# Tuning an antibody Fv against a DUF2577 protein

The starting design was an antibody Fv modelled against a DUF2577 domain-containing protein from Eubacteriales. All structures and binding effects described here were computed, and none was measured.

Target: MKQLIEVIKQVALAAVREDKPTEIVFGTVVTAQPLTVRLSQKRILGPDYLVVRASCEIQCPGEGCAPRCQCDVYQPGDKLILLRFQGGQRYLIFGKEGTL

Starting design: VH: EVQLQQSGPELVQPGASVKISCKTSGYNFLSSRIHWVKQSHGKSLEWIGGINPENGVTSYKQSFKDKATLTVDKSSSTAYMELNSLTSEDSAVYYCATMQLRYWGQGTLVTVSA VL: DILLTQSPAILSVSPGERVSFSCRASQSVYILLHWFQQRINGSPRLLIEYTEILQSGIPSRFSGSGSGTDFTLTINSVESEDIADYYCQQSQQQPWTFGSGTKLEIK

Modelled complex:
Amino acid sequence: MKQLIEVIKQVALAAVREDKPTEIVFGTVVTAQPLTVRLSQKRILGPDYLVVRASCEIQCPGEGCAPRCQCDVYQPGDKLILLRFQGGQRYLIFGKEGTL
Amino acid sequence: EVQLQQSGPELVQPGASVKISCKTSGYNFLSSRIHWVKQSHGKSLEWIGGINPENGVTSYKQSFKDKATLTVDKSSSTAYMELNSLTSEDSAVYYCATMQLRYWGQGTLVTVSA
Amino acid sequence: DILLTQSPAILSVSPGERVSFSCRASQSVYILLHWFQQRINGSPRLLIEYTEILQSGIPSRFSGSGSGTDFTLTINSVESEDIADYYCQQSQQQPWTFGSGTKLEIK
Repeated sequence: MKQLIEVIKQVALAAVREDKPTEIVFGTVVTAQPLTVRLSQKRILGPDYLVVRASCEIQCPGEGCAPRCQCDVYQPGDKLILLRFQGGQRYLIFGKEGTL
Repeated sequence: EVQLQQSGPELVQPGASVKISCKTSGYNFLSSRIHWVKQSHGKSLEWIGGINPENGVTSYKQSFKDKATLTVDKSSSTAYMELNSLTSEDSAVYYCATMQLRYWGQGTLVTVSA
Repeated sequence: DILLTQSPAILSVSPGERVSFSCRASQSVYILLHWFQQRINGSPRLLIEYTEILQSGIPSRFSGSGSGTDFTLTINSVESEDIADYYCQQSQQQPWTFGSGTKLEIK
């Protein structure tokens, strides 16, 4: 009777997914100002759900190191790579999806 | 399971101040902004402002900048709104909300007696 | 500030009828328009987010459409539990603003 073992596995997997563990997800920018990102046909994230990185480059060509901060600029249609926080309340934007 | 429980009704004198609490549960308090909304008699809804509980940064509608003060207590997962120098125009129901405006408290009636 | 104009102020319909609520913005809010229901003595309840996204637990008879400045909330077969005030709200820019509301009455 393998059906009981499979039911137990499915219940356990459903319980884990309900906790919304950290996961890499993809989205598409819908609007830039304010920033909104579509995850699916039924899911759009507004700014309260999004965390952007303050991208700072340290340029040290010599002895006078200074941080330079660079802000990502997102446009409608941009494909994004995101990291979902545990619990699913926040999403970190890693950046734009590239091409190889 | 997200719940916002507000403090009870207030009957106050003109010129006084009142501090409304919004105790949250069922989610990570620090991960979502808390917004406050006024509903006057006559059914108007008016956004007052919001606060980021992680860093305390606030935003206010201009008309409320000198009227309302938003704060949080991280240890109790509670947001507060203080209204000062109350007049009869401040008599309203006040709501807190979170996850943009997805989850709402039950509202707090403030009555400023003439 | 972005003004949201809801019309009409009162809709009176029979059970089972299709009803539509209008919301017009004074400037484009793109898709960042949301719909709320408020029953008597209740808190506002989010029905539709981002113009058309039906929220969990909301009956499928509710739908939203529009873009830019003109938006519509539709109930395709009104039920008695739908008696409430309905508000649109924009999150395009702060301050966030609400429409003045439309009251739904059932004949």

Residues are numbered sequentially along each chain, not by an antibody convention. The heavy chain covered two patches: CDR-H1 and Glu54 met the target loop carrying Gln89 and Arg90, while Arg33, His35 and CDR-H3 gathered around target Asp48 and Tyr49 in a short helix. The light chain lay across the target's strands, with CDR-L1 against target Val30, Thr31, Pro34 and Thr36, and CDR-L2 reaching target Thr36, Lys42, Ile44 and Gly46.

## Round 1

Once heavy S31P and light Y50L were in the sequence, predicted affinity was far lower. Heavy Ser31 had rested against target Gln89 and Arg90, while light Tyr50 had covered target Thr36 and Ile44 and hydrogen-bonded to the Gly46 backbone. The variant could not be placed reliably. Leucine lacks tyrosine's hydroxyl and proline restricts a loop, so either could have been responsible.

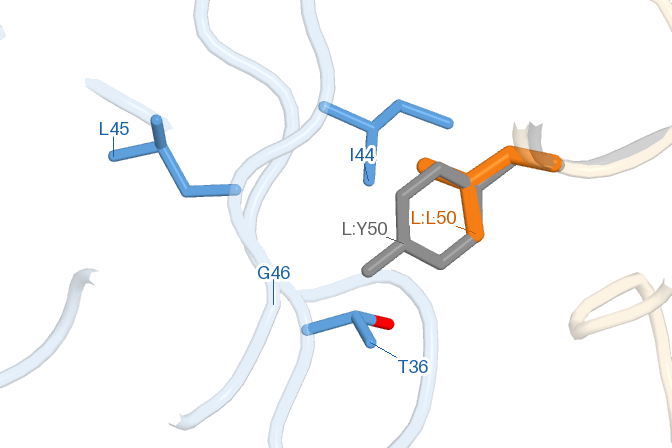
Light Y50L laid onto the earlier pose, with the old side chain gray, the new one orange, and target Thr36, Ile44, Leu45 and Gly46 blue. These views use one predicted model apiece and draw its polar contacts as dashes; the text follows the consensus of the predictions, so the two can differ.

## Round 2

When it came to light L32F and Q92Y, predicted binding got much worse. Light Leu32 had nestled against target Thr31, Pro34 and Thr36, and light Gln92 had hydrogen-bonded to the target Gln33 backbone. No trustworthy pose emerged, perhaps because two aromatic rings crowded this patch.

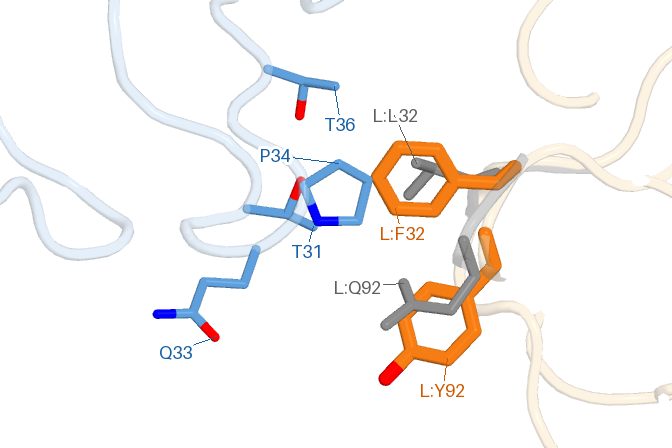
Light L32F and Q92Y beside target Thr31, Gln33, Pro34 and Thr36.

## Round 3

For heavy S31A with light Y30E, the affinity prediction went up. Heavy Ala31 kept the packing against target Gln89 and Arg90, light Glu30 stayed against target Thr31, and heavy Gln100 gained contact with target Gly46. Such similar contacts did not reveal which mutation helped. Both were carried forward.

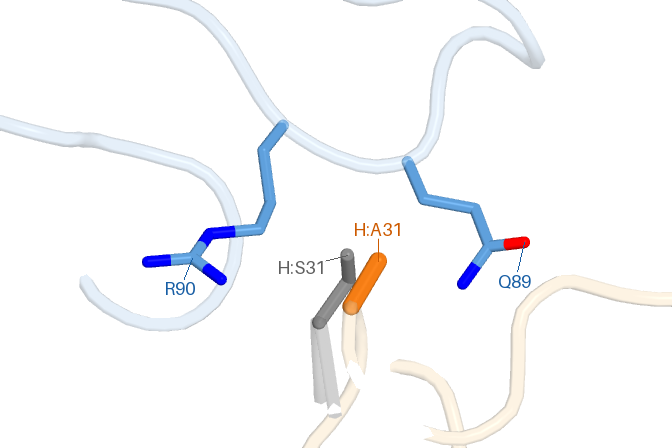
Heavy S31A beside target Gln89 and Arg90.

## Round 4

With light L32R in place, predicted affinity fell sharply. Leucine had lain against target Thr31 and Pro34, whereas the arginine variant had no dependable pose. A long, charged side chain probably suited this small, uncharged patch poorly.

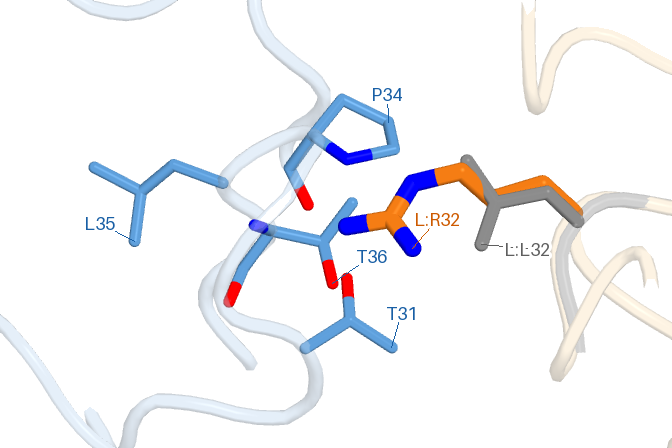
Light L32R laid onto the earlier pose, near target Thr31, Pro34, Leu35 and Thr36.

## Round 5

As for heavy M99K and light E30G, modelled binding got far worse. Heavy Met99 had touched target Gln89 and light Glu30 had touched target Thr31, but the new complex was too uncertain to read. Lysine may have buried a charge, while glycine removed a side chain and may have loosened its loop.

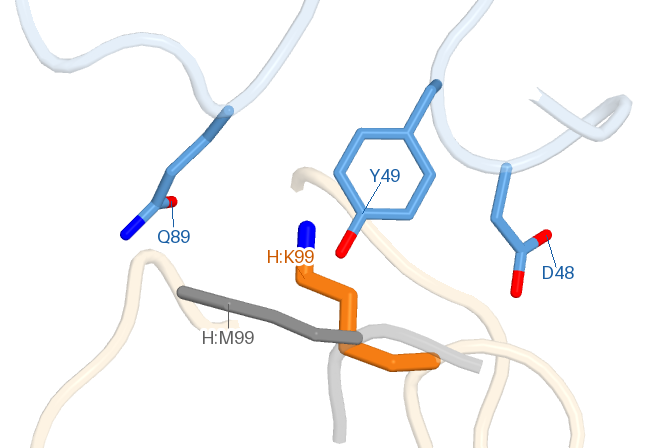
Heavy M99K beside target Asp48, Tyr49 and Gln89.

## Round 6

For heavy R33K with light I31V, the affinity prediction was about flat. Lysine preserved arginine's packing and salt bridge with target Asp48, as another positive side chain often can. The shorter valine only grazed target Val30, where isoleucine had packed. Neither mutation was kept.

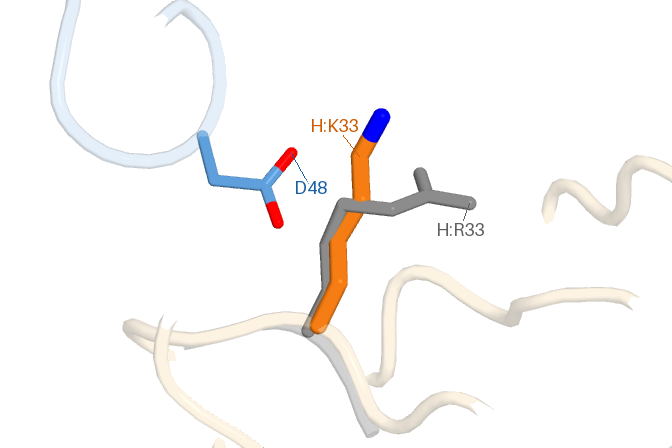
Heavy R33K beside target Asp48.

## Round 7

Once heavy Y27L and A31Q were introduced, predicted affinity was higher. Heavy Leu27 only brushed target Gln89, where tyrosine had packed, and heavy Gln31 retained alanine's packing against target Arg90 but not Gln89. The heavy Leu30 backbone gained a hydrogen bond to target Arg90, possibly offsetting those losses. Both mutations joined the best design so far.

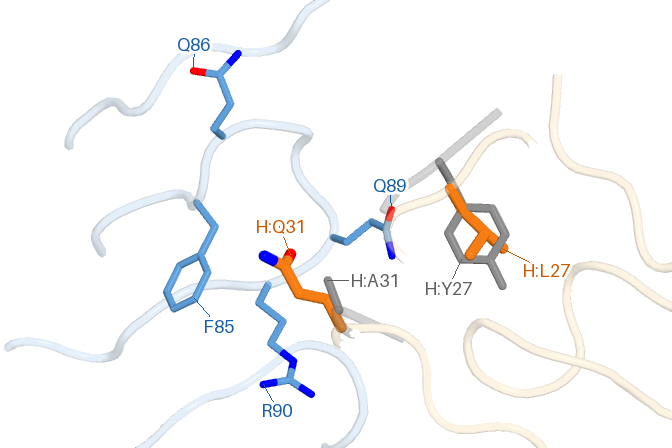
Heavy A31Q and Y27L beside target Phe85, Gln86, Gln89 and Arg90.

## Round 8

When it came to heavy L27H and M99Y, predicted binding got worse. Histidine, like leucine, scarcely reached target Gln89. Heavy Tyr99 settled against target Asp48 and Tyr49 instead of methionine's partner, Gln89. Heavy Asn28, Leu30 and Ser32 lost hydrogen bonds to the target's Gln89–Arg90 loop, which apparently outweighed a new salt bridge between light Glu52 and target Arg38.

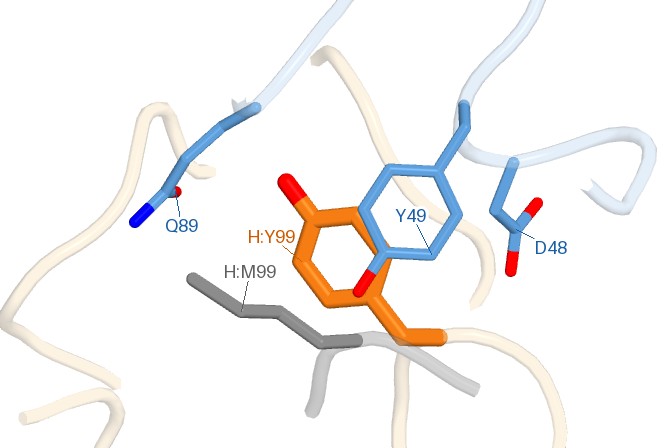
Heavy M99Y beside target Asp48, Tyr49 and Gln89.

## Round 9

For heavy L30E with light W96R, predicted affinity held roughly level. Heavy position 30 kept its hydrogen bond to target Arg90, made through the binder's backbone. Light Arg96 formed a salt bridge with target Asp48, which tryptophan had hardly reached, and heavy Asn52 gained a hydrogen bond to target Arg90. The cost of stripping water from charged groups may have cancelled these gains. The pair was dropped.

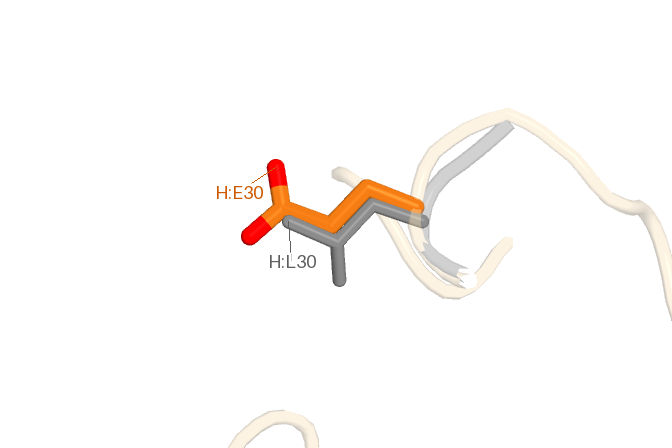
Heavy L30E, with no target residue close enough to be drawn.

## Round 10

With heavy Q100L and light Y50M in the sequence, predicted affinity was much lower. Heavy Gln100 had lain against target Gly46, Asp48 and Tyr49 and hydrogen-bonded to the Asp48 backbone, much as light Tyr50 had to the target Gly46 backbone. No reliable pose remained, plausibly because the nonpolar replacements could not supply those bonds.

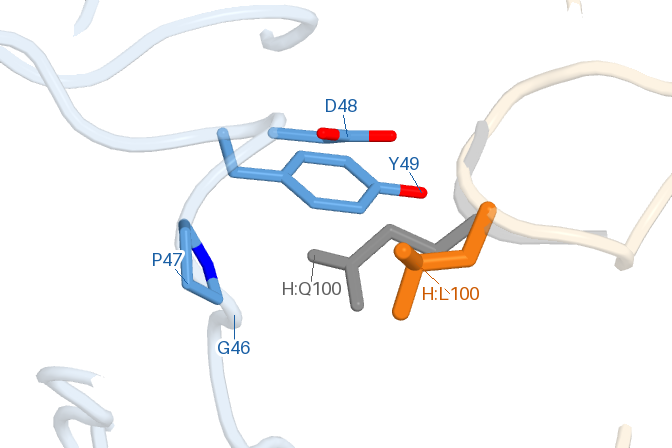
Heavy Q100L laid onto the earlier pose, near target Gly46, Pro47, Asp48 and Tyr49.

## Round 11

As for heavy N52W and Q100K, modelled binding weakened. Heavy Trp52 pressed against target Asp48 and Arg90, where asparagine had only skimmed Arg90. Heavy Lys100 lost glutamine's hydrogen bond and hardly reached target Asp48 and Tyr49. The pose shifted, and heavy Leu30, Ser32 and Glu54 lost their polar links to target Gln89 and Arg90. Either the added bulk or the new charge could have displaced the binder.

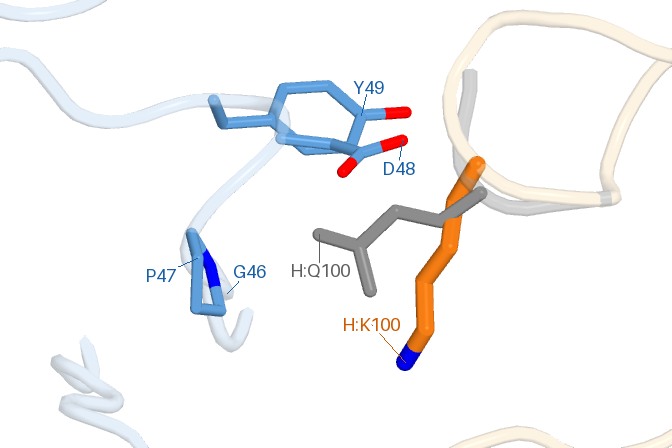
Heavy Q100K beside target Gly46, Pro47, Asp48 and Tyr49.

## Round 12

For heavy L30P with light L32F, the affinity prediction went steeply down. Heavy Pro30 made no steady contact, giving up the backbone bond to target Arg90. Light Phe32 added target Thr36 to leucine's partners, Thr31 and Pro34, but light Glu30 came off target Thr31. Heavy Ser32 and Glu54 also lost their bonds to target Gln89 and Arg90, suggesting a disturbance that extra local packing could not repay.

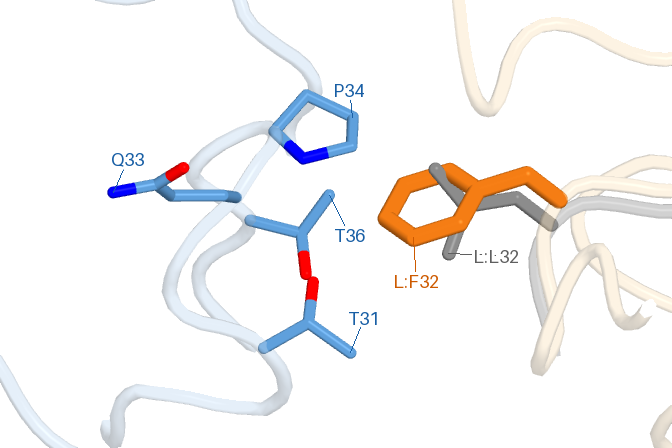
Light L32F beside target Thr31, Gln33, Pro34 and Thr36.

## Round 13

Once heavy L30F and R33L were in, predicted affinity was essentially unchanged. Heavy Phe30 merely grazed target Arg90, without the earlier backbone bond, and heavy Leu33 touched target Asp48 without a salt bridge. Heavy Gln100 lost its hydrogen bond and some packing, while heavy Gln31 gained packing against target Gln89. The contacts did not explain why the losses cost so little. Neither mutation was retained.

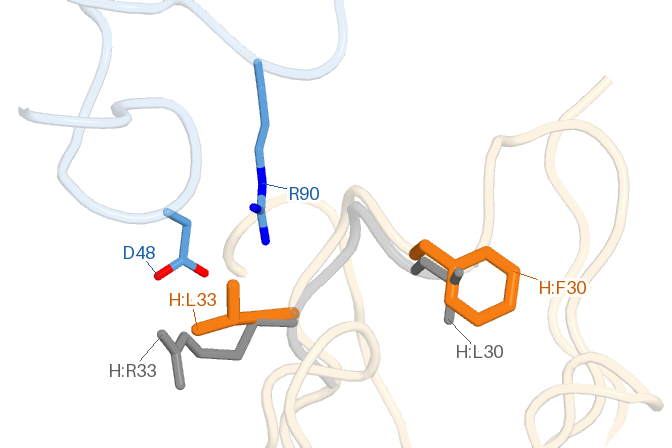
Heavy R33L and L30F beside target Asp48 and Arg90.

## Round 14

When it came to heavy Q100E, predicted binding got better. Glutamate kept glutamine's packing against target Gly46, Asp48 and Tyr49 and the bond to the Asp48 backbone, and added a bond from its own backbone to Asp48. Heavy Leu27 packed against target Gln89, and heavy Gln31 gained contact with target Phe85 and a backbone bond to Gln89, although heavy Leu30 lost its bond to target Arg90.

The mutation put a negative charge near target Asp48, but the improved fit apparently outweighed the repulsion, perhaps helped by positive heavy Arg33. This became the best design so far.

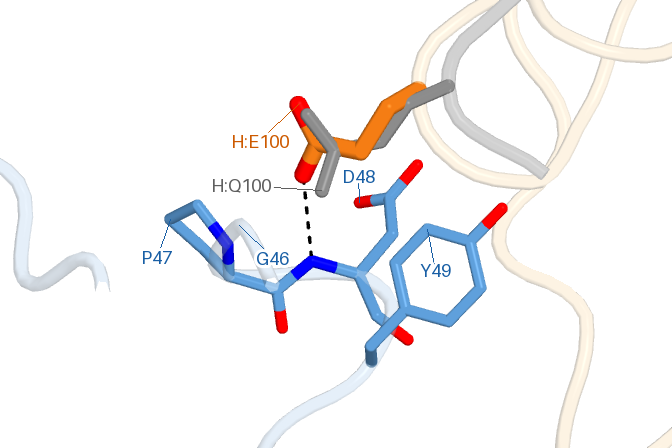
Heavy Q100E beside target Gly46, Pro47, Asp48 and Tyr49.

## Round 15

For heavy M99I with light I31Y, predicted affinity dropped a long way. Heavy Ile99 still touched target Tyr49 but lost methionine's backbone bond to it and its reach to target Gln89. Light Tyr31 left target Val30 and found no steady partner. Heavy Leu27 and Gln31 gave up their recent gains, though heavy Leu30 bonded to target Arg90 again. Isoleucine's branching or tyrosine's bulk may have spoiled the fit.

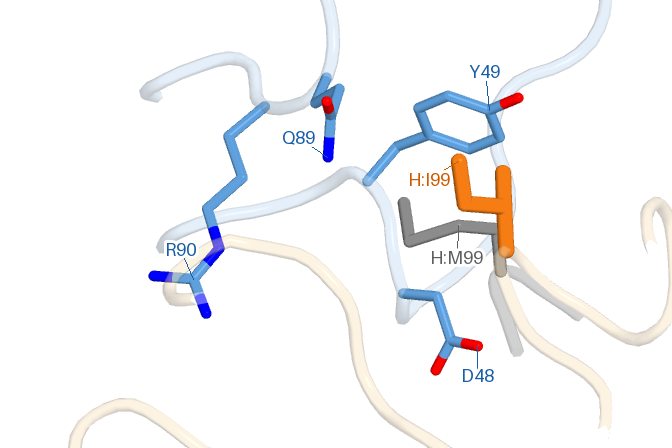
Heavy M99I beside target Asp48, Tyr49, Gln89 and Arg90.

## Round 16

With light Y50H in place, predicted affinity was far lower. Histidine packed against target Ile44 and bonded to its backbone, but lost tyrosine's contacts with target Thr36 and Gly46. Heavy Leu27 and Gln31 came away from target Gln89, despite new heavy-chain bonds to target Pro47 and Arg90. The smaller ring probably could not span the same patch.

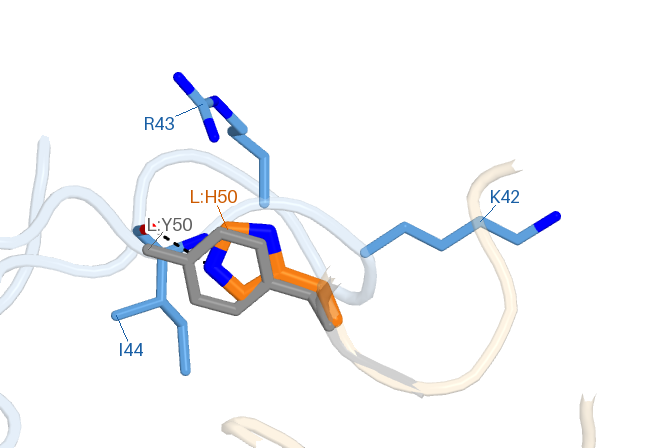
Light Y50H, with the old binder laid onto the new pose, near target Lys42, Arg43 and Ile44.

## Round 17

As for heavy E100Q and light E30Y, both returns to starting residues, predicted binding got worse. Light Tyr30 still touched target Thr31, and heavy Gln100 kept its packing while bonding to the target Gly46 and Asp48 backbones. However, heavy Leu27 and Gln31 lost their hold on target Gln89, and the heavy Leu30 and Gln31 backbones bonded to target Arg90 instead. This suggested that Gln89 was the more valuable partner.

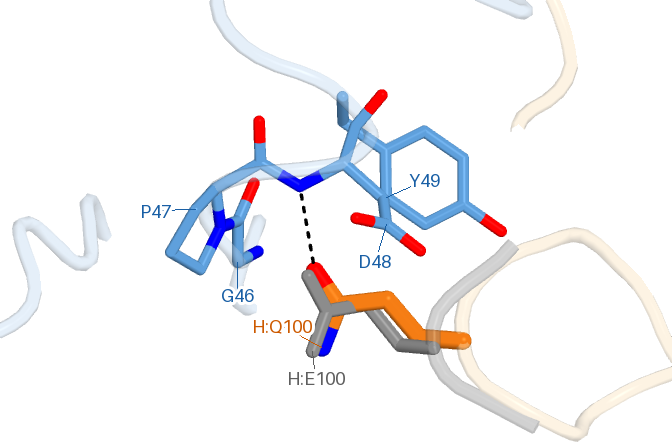
Heavy E100Q beside target Gly46, Pro47, Asp48 and Tyr49.

## Round 18

For light I31L, the affinity prediction stayed about flat. Leucine rested against target Val30 as isoleucine had, consistent with their similar size and hydrophobicity. The mutation was not kept.

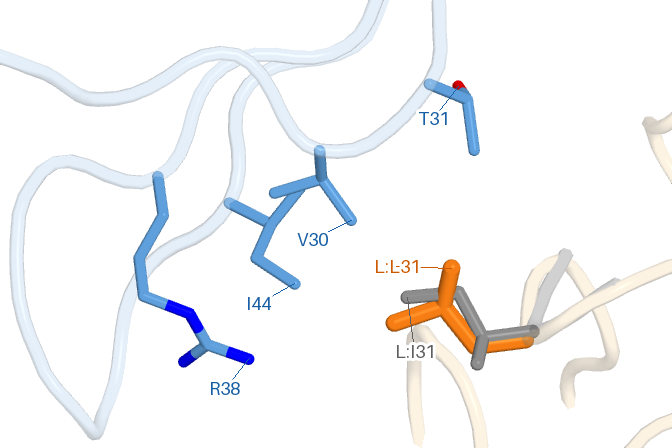
Light I31L beside target Val30, Thr31, Arg38 and Ile44.

## What the predictions favored

The best design overall came from round 14. It differed from the start by heavy Y27L, S31Q and Q100E and light Y30E, and was predicted to bind far better, with a confidently modelled interface.

Final design: VH: EVQLQQSGPELVQPGASVKISCKTSGLNFLQSRIHWVKQSHGKSLEWIGGINPENGVTSYKQSFKDKATLTVDKSSSTAYMELNSLTSEDSAVYYCATMELRYWGQGTLVTVSA VL: DILLTQSPAILSVSPGERVSFSCRASQSVEILLHWFQQRINGSPRLLIEYTEILQSGIPSRFSGSGSGTDFTLTINSVESEDIADYYCQQSQQQPWTFGSGTKLEIK

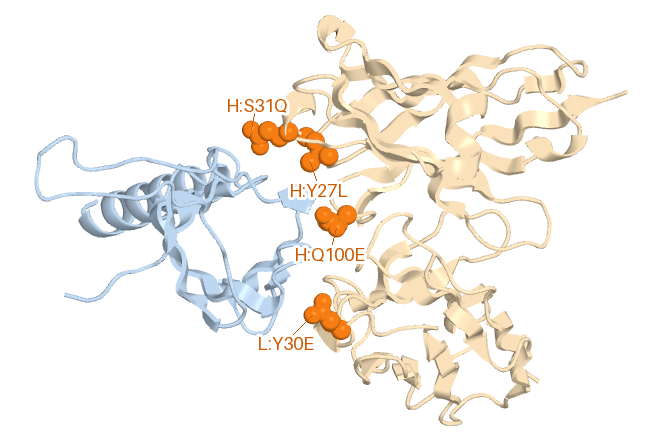
The whole final complex, with the target pale blue, the binder pale orange, and side chains that differ from the start as orange spheres.

The predictions favored a heavy chain that held the target's Gln89–Arg90 loop and Asp48–Tyr49 helix together. At the loop, this meant hydrogen bonds from heavy Asn28, Gln31 and Ser32 to target Gln89, with acidic heavy Glu54 facing target Arg90. Every poorer variant with a readable pose lost a hydrogen bond to Gln89. Flexible, unbranched heavy Met99 bridged both patches, and its replacements all fared worse, though each came with another mutation. At the helix, heavy His35 bonded to target Asp48, and glutamate was preferred at heavy position 100 despite the like charge. Pairs placing leucine or lysine there did worse, while pairs adding or removing a salt bridge to Asp48 changed little.

On the light chain, the predictions favored Tyr50 for its ring and hydroxyl, compact nonpolar Leu32, and an aliphatic residue at position 31. Light Glu30 belonged to the favored combination but was never tested alone. The clearest things to avoid were histidine at light position 50 and arginine at light position 32. Paired mutations also cautioned against aromatics at light positions 31 and 32, nonpolar replacements for light Tyr50, and proline at heavy positions 30 and 31.